Biochemist: Which surface of the target does this minibinder cover?

Structural biologist: A short helix and the loop and strand that follow it, plus a few neighbouring side chains, on an ABM domain-containing protein from Chloroflexota. The binder has 84 residues and meets this patch with its second and third helices. Every structure and outcome here is computed, and none is measured.

Biochemist: The target sequence is: MASMLVQHKVKDFAEWKKVYDSVADLRASNGELSDKLYRDANDPNRLTLIFKWDSLANAQKYANSPELKAAMEKAGVEGPPSIYFLNEV

The starting binder is: SEELRRELRRAAAGFDAFGEEVRRSRYWDAGSRAILEVMGRIEEALEAGELEIARELLENLRKMNRRRLERIARYEREDAAARQ

Computed backbone of the complex, before any changes:
Amino acid sequence: MASMLVQHKVKDFAEWKKVYDSVADLRASNGELSDKLYRDANDPNRLTLIFKWDSLANAQKYANSPELKAAMEKAGVEGPPSIYFLNEV
Amino acid sequence: SEELRRELRRAAAGFDAFGEEVRRSRYWDAGSRAILEVMGRIEEALEAGELEIARELLENLRKMNRRRLERIARYEREDAAARQ
């Protein structure tokens, strides 16, 4: 198992959430086990997501996939996301 | 744990019948394919003895099927409206 932390801003949260939910099954089929979504307390359009993946390899593959790039563009993600691959202690 | 393994084996015992239901559904979509793929990943995790991964995938599969059933209900309403 591997964890992945993602942070980015979005243009419009409601529109972003529609796209995010529309690819939930795609993420699961690529090895995502779970997700937790947070809105920044001071900027509700700055999002933090914590994903659990079945493997680091699958997390990295999805992070670099054209499908994710297309989804982020459609969802109105602003600027390059911050992505961190993590081990739980 | 032995309890977790027994639980997962019970869930997997229904996979052949469930997969047939999904494949024969007249409302096939991309989510249907994703469900079959996740079922395969659960079987692989069980074979590898990766019980916590199999458990997490099974919870994900249940959520995916709930979303599938919601889509089917919507499709049925749309089909009924189109027949009027």
């Amino acid at each position: 198992m591997a964890s992945m932390l993602v942070q980015h801003k979005v243009k419009d949260f409601a529109e972003w959430k529609k796209v995010y939910d529309s690819v939930a099954d795609l993420r699961a089929s690529n090895g995502e086990l779970s997700d937790k979504l947070y809105r920044d307390a001071n900027d509700p359009n700055r999002l933090t997501l914590i994903f659990k993946w079945d493997s680091l390899a699958n997390a990295q593959k999805y992070a670099n996939s054209p499908e994710l790039k297309a989804a982020m563009e459609k969802a109105g993600v602003e600027g390059p996301p911050s992505i961190y691959f993590l081990n739980e202690v | 744990s032995e309890e977790l393994r027994r639980e997962l084996r019970r869930a997997a015992a229904g996979f052949d019948a469930f997969g047939e239901e999904v494949r024969r559904s007249r409302y096939w979509d991309a989510g249907s394919r994703a469900i079959l793929e996740v079922m395969g990943r659960i079987e692989e995790a069980l074979e590898a003895g990766e019980l916590e991964i199999a458990r997490e995938l099974l919870e994900n599969l249940r959520k995916m099927n709930r979303r599938r059933l919601e889509r089917i209900a919507r499709y049925e309403r749309e089909d009924a409206a189109a027949r009027q």

Each mutant is compared with the baseline, the best design so far. What happens with R67H and R71Y, in the binder's third helix?

Structural biologist: The mutant ranks far worse. Both arginines form salt bridges with the target's D25, and after the substitutions there is no reliable bound structure. Histidine and tyrosine are mostly neutral, so losing positive charge beside that aspartate is a plausible cause, though I can't divide the blame.

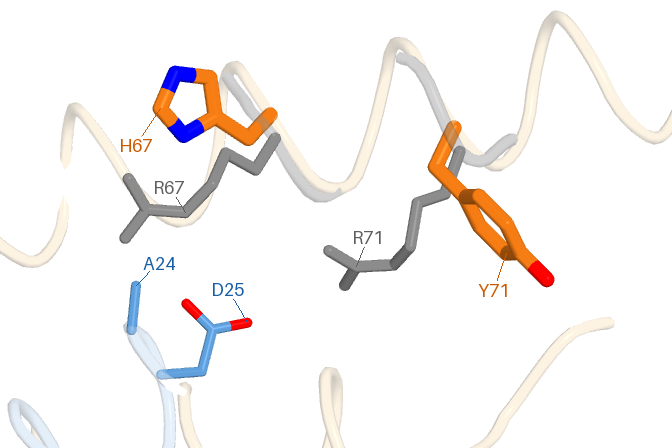
R67H and R71Y near the target's A24 and D25, with old side chains gray, new ones orange and target residues blue. The close-ups each come from a single predicted structure, whose polar contacts are dashed; the text follows the consensus of the predictions, so the two can differ.

Biochemist: What about R41S, in the second helix?

Structural biologist: That is predicted to diminish binding sharply. R41 hydrogen-bonds to the backbone of the target's S29 and pairs with its D54. Serine has neither the reach nor the charge for that, which may be why the binder can no longer be placed with confidence.

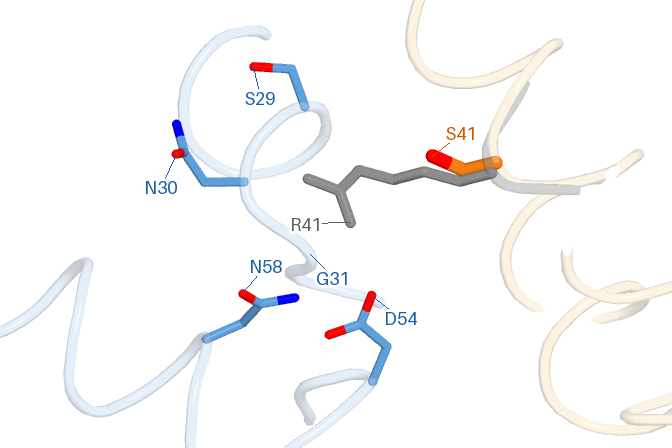
R41S with the target's S29, N30, G31, D54 and N58.

Biochemist: And R67Y by itself?

Structural biologist: It also ranks much worse, with no dependable binding mode. R71 is still present, so replacing R67 is enough to do the damage. Tyrosine can donate a hydrogen bond, but it cannot reproduce the salt bridge to the target's D25.

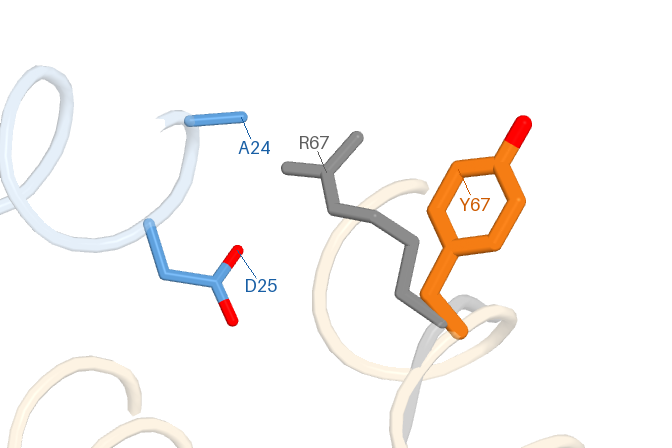
R67Y laid onto the baseline's pose, beside the target's A24 and D25.

Biochemist: How does R67F fare?

Structural biologist: It is expected to hurt badly. Phenylalanine offers the target's D25 only a nonpolar ring, and the docking is again uncertain. The ring-bearing replacements all suggest that this position needs arginine's charge and reach.

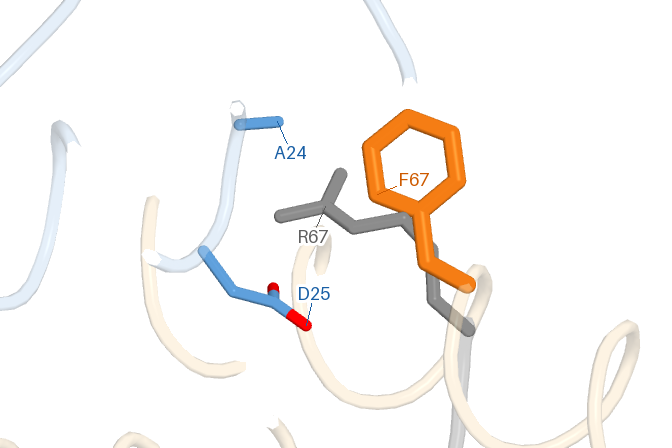
R67F beside the target's A24 and D25.

Biochemist: What about E47D in the second helix, with E56L in the third?

Structural biologist: The modelled interface improves. Position 47 makes no consistent contact with the target as either residue. E56 lies against the target's L33 and forms a salt bridge with its K52. Leucine gives up the bridge but stays on L33, while the binder's I53 loses touch with the target's M1. A nonpolar partner may suit L33 better, although the two substitutions aren't tested apart. Both enter the baseline.

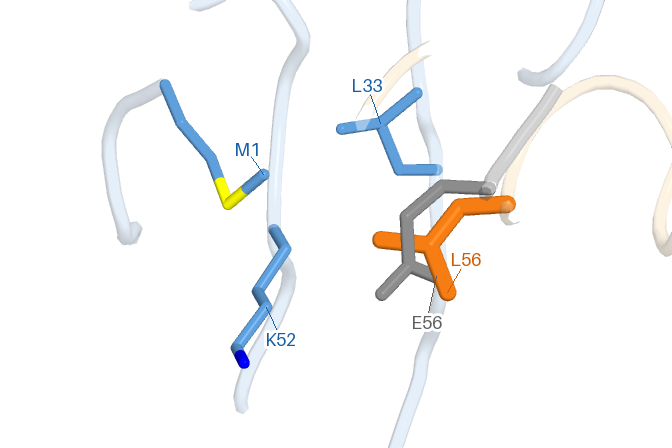
E56L with the target's M1, L33 and K52.

Biochemist: Then R41N together with N60V?

Structural biologist: That pair ranks far worse, and no convincing complex emerges. In the baseline, R41 engages the target's S29, N30 and D54, while N60, in the third helix, hydrogen-bonds to the backbone of the target's E32 and L33. Asparagine at 41 is short and uncharged, and valine's side chain cannot hydrogen-bond, so either could be responsible.

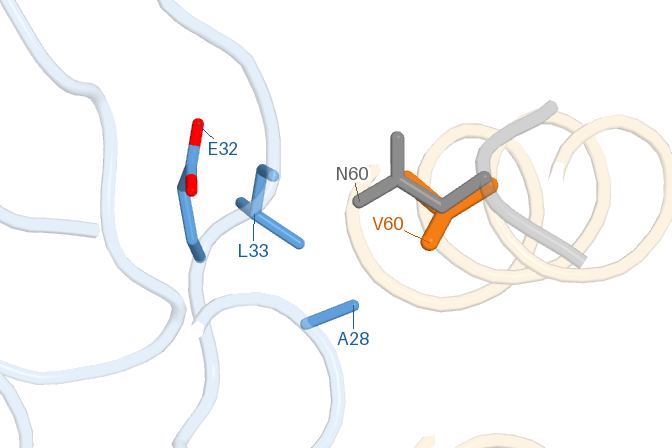
N60V with the target's A28, E32 and L33.

Biochemist: What does R71K do?

Structural biologist: The ranking is essentially unchanged. The salt bridge with the target's D25 dwindles to a glancing contact, and the binder's I53 comes off the target's D54. That bridge therefore seems dispensable, at least with a positive charge kept here and R67 in place. The baseline keeps arginine.

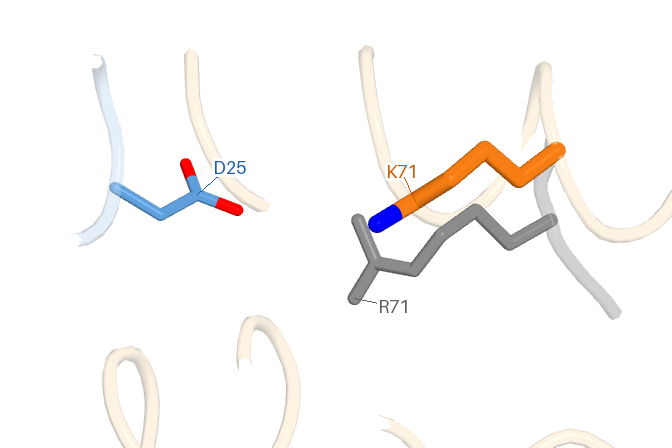
R71K near the target's D25.

Biochemist: And N60I?

Structural biologist: The modelled interface deteriorates severely. Isoleucine rests against the target's L33 but cannot make asparagine's hydrogen bonds to the E32 and L33 backbone. The binder's I53 also loses its contact with the target's D54. I infer that nonpolar contact is a poor exchange for satisfying those backbone groups.

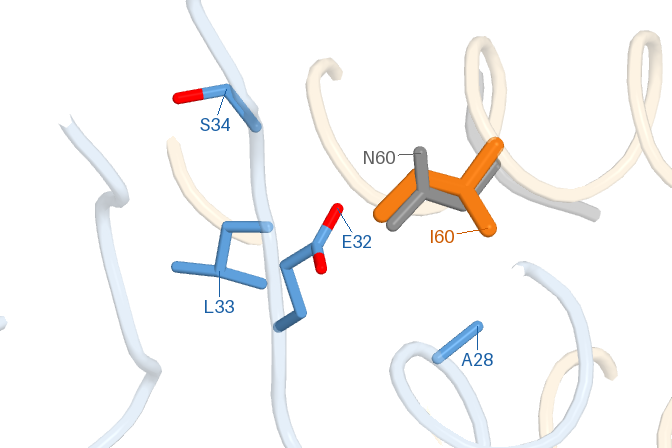
N60I with the target's A28, E32, L33 and S34.

Biochemist: How about the binder's A34D, in the second helix?

Structural biologist: It is predicted to boost binding. Alanine simply sits against the target's D25. Aspartate keeps that contact, extends to the target's S29 and hydrogen-bonds with it. It also brings a negative charge close to D25, which would normally be unfavorable, but the new bond and added contact apparently outweigh that. D34 joins the baseline.

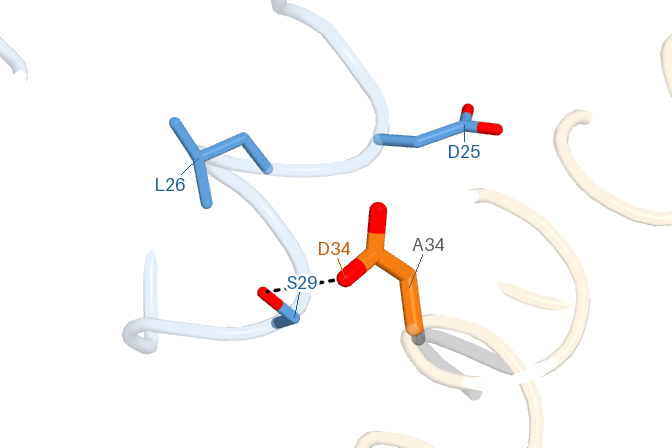
A34D with the target's D25, L26 and S29.

Biochemist: What of E37K in the second helix, with M64I in the third?

Structural biologist: Together they are expected to hurt considerably. Lysine lies against the target's S29, as glutamate does. M64 covers the target's D25 and A28, whereas isoleucine retains only D25, and R71 loses its salt bridge to that aspartate. The shorter, branched side chain may fit poorly, but this mutant alone cannot separate that from the charge reversal.

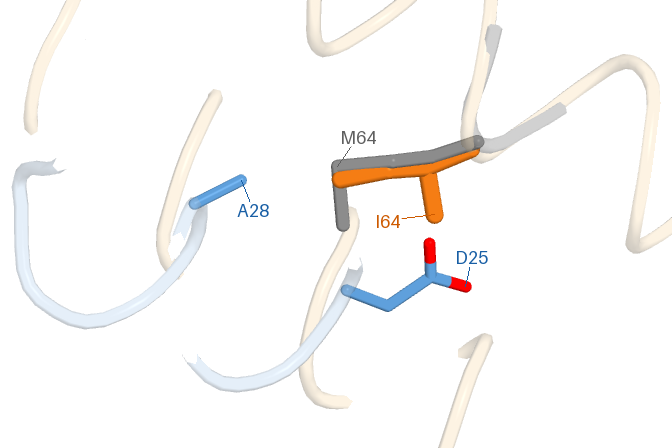
M64I with the target's D25 and A28.

Biochemist: And R41Y with E52M?

Structural biologist: Predicted binding diminishes greatly. R41 now lies along the target's S29, N30 and G31, with its backbone hydrogen bond and its bridge to D54, while E52, in the third helix, touches the target's M1. The mutant has no trustworthy bound arrangement. Losing arginine's charge would fit the R41S result, though E52M could contribute.

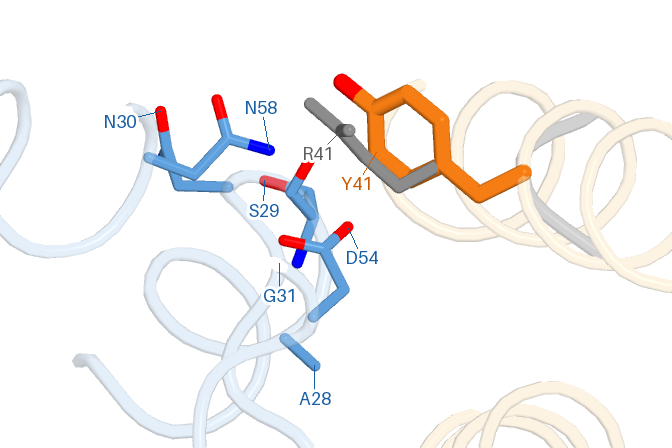
R41Y laid onto the baseline's pose, with the target's A28, S29, N30, G31, D54 and N58.

Biochemist: What if E37K comes with E3R, in the first helix?

Structural biologist: That ranks about level with the baseline, so neither is kept. Position 3 has no lasting contact with the target before or after, and position 37 stays on the target's S29. Reversing the charge at 37 looks tolerable, which points to M64I as the likelier problem in the earlier pair.

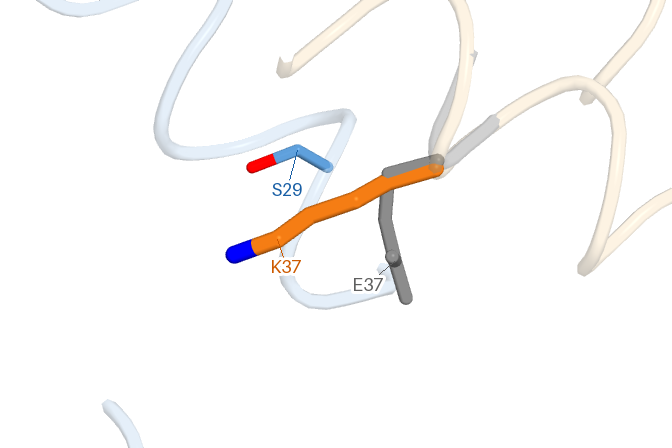
E37K beside the target's S29.

Biochemist: What about the binder's G31D, in the second helix?

Structural biologist: The modelled interface deteriorates a great deal. Glycine only grazes the target's D25, whereas aspartate presses a like charge against it. The binder's L56 gains the target's M1 and D34 is no longer so near D25, but R41 loses the target's N30 and M64 loses its A28. Repulsion or crowding may shift the binder, and unlike A34D, this substitution brings no compensating hydrogen bond.

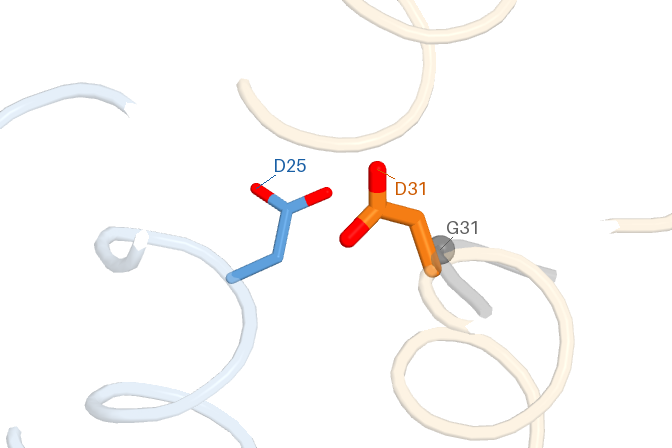
The binder's G31D beside the target's D25.

Biochemist: How does L57E do, in the third helix?

Structural biologist: It ranks much worse. Leucine sits against the target's L33, and with glutamate the binder finds no well-defined placement. Burying a carboxylate beside that nonpolar side chain is probably costly.

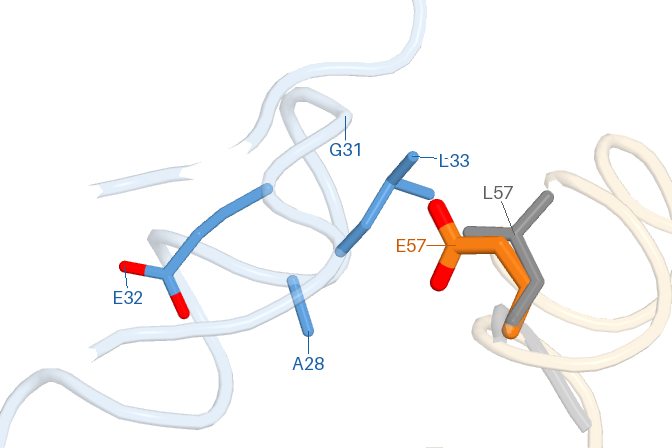
L57E laid onto the baseline's pose, with the target's A28, G31, E32 and L33.

Biochemist: And L57A?

Structural biologist: That is expected to help, and it is carried forward. Alanine only brushes the target's L33, while the binder's L56 gains contact with the target's M1. So leucine's bulk isn't needed, and the trouble with glutamate more likely comes from its charge. A smaller side chain may let the helix settle better, but the contacts don't fully explain the gain.

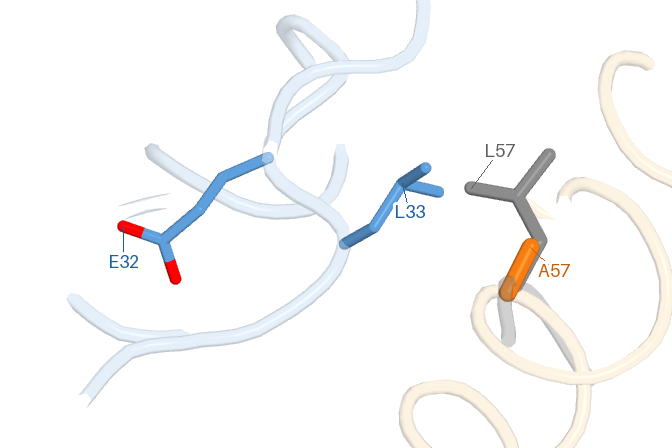
L57A with the target's E32 and L33.

Biochemist: What happens with E52V and N60Y?

Structural biologist: They are predicted to diminish binding drastically, leaving the binder's position unresolved. E52 touches the target's M1, while N60 nestles against the target's A28 and bonds to the backbone of E32 and L33. Tyrosine is probably too large to take asparagine's place. That agrees with the other substitutions at 60, though E52V may share the blame.

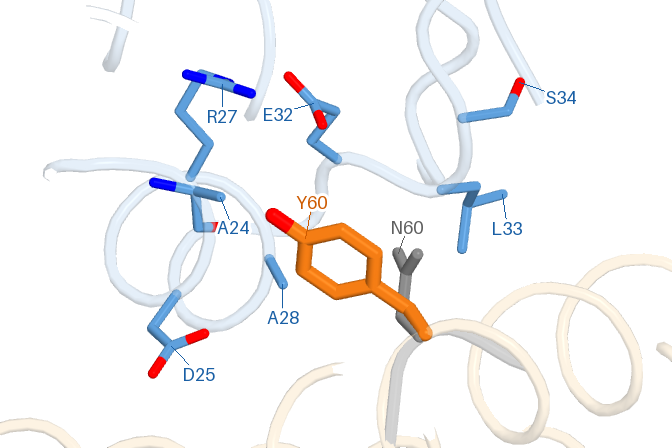
N60Y laid onto the baseline's pose, with the target's A24, D25, R27, A28, E32, L33 and S34.

Biochemist: Which design is best overall?

Structural biologist: The one carrying A34D, E47D, E56L and L57A. It ranks far better than the start, and its interface is predicted with confidence.

Its sequence is: SEELRRELRRAAAGFDAFGEEVRRSRYWDAGSRDILEVMGRIEEALDAGELEIARLALENLRKMNRRRLERIARYEREDAAARQ

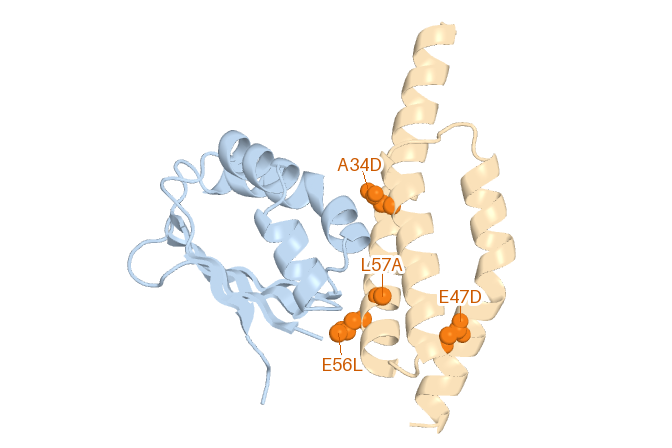
The final complex, with the target pale blue, the binder pale orange and the side chains that differ from the start as orange spheres.

Biochemist: So what does this target want from a binder?

Structural biologist: The predictions favor arginine at binder position 41, reaching the target's S29 backbone and D54, and arginine at 67, paired with its D25. They favor asparagine at 60 for the backbone of the target's E32 and L33, and aspartate at 34 for a hydrogen bond to its S29.

Around those polar contacts, the preferred design has V38 on the target's A28 and S29, M64 across its D25 and A28, I53 and L56 on its L33, and a small alanine at 57. The evidence for M64 and L56 comes from paired substitutions, and V38 and I53 are never varied. Positions 37 and 71 appear to tolerate lysine.

The predictions argue against shortening R41, putting aromatic rings at 67, placing nonpolar or bulky side chains at 60, and probably branching at 64. They also disfavor an acid at 57 beside the target's L33, or at 31, where it meets the target's D25 with no hydrogen bond in return.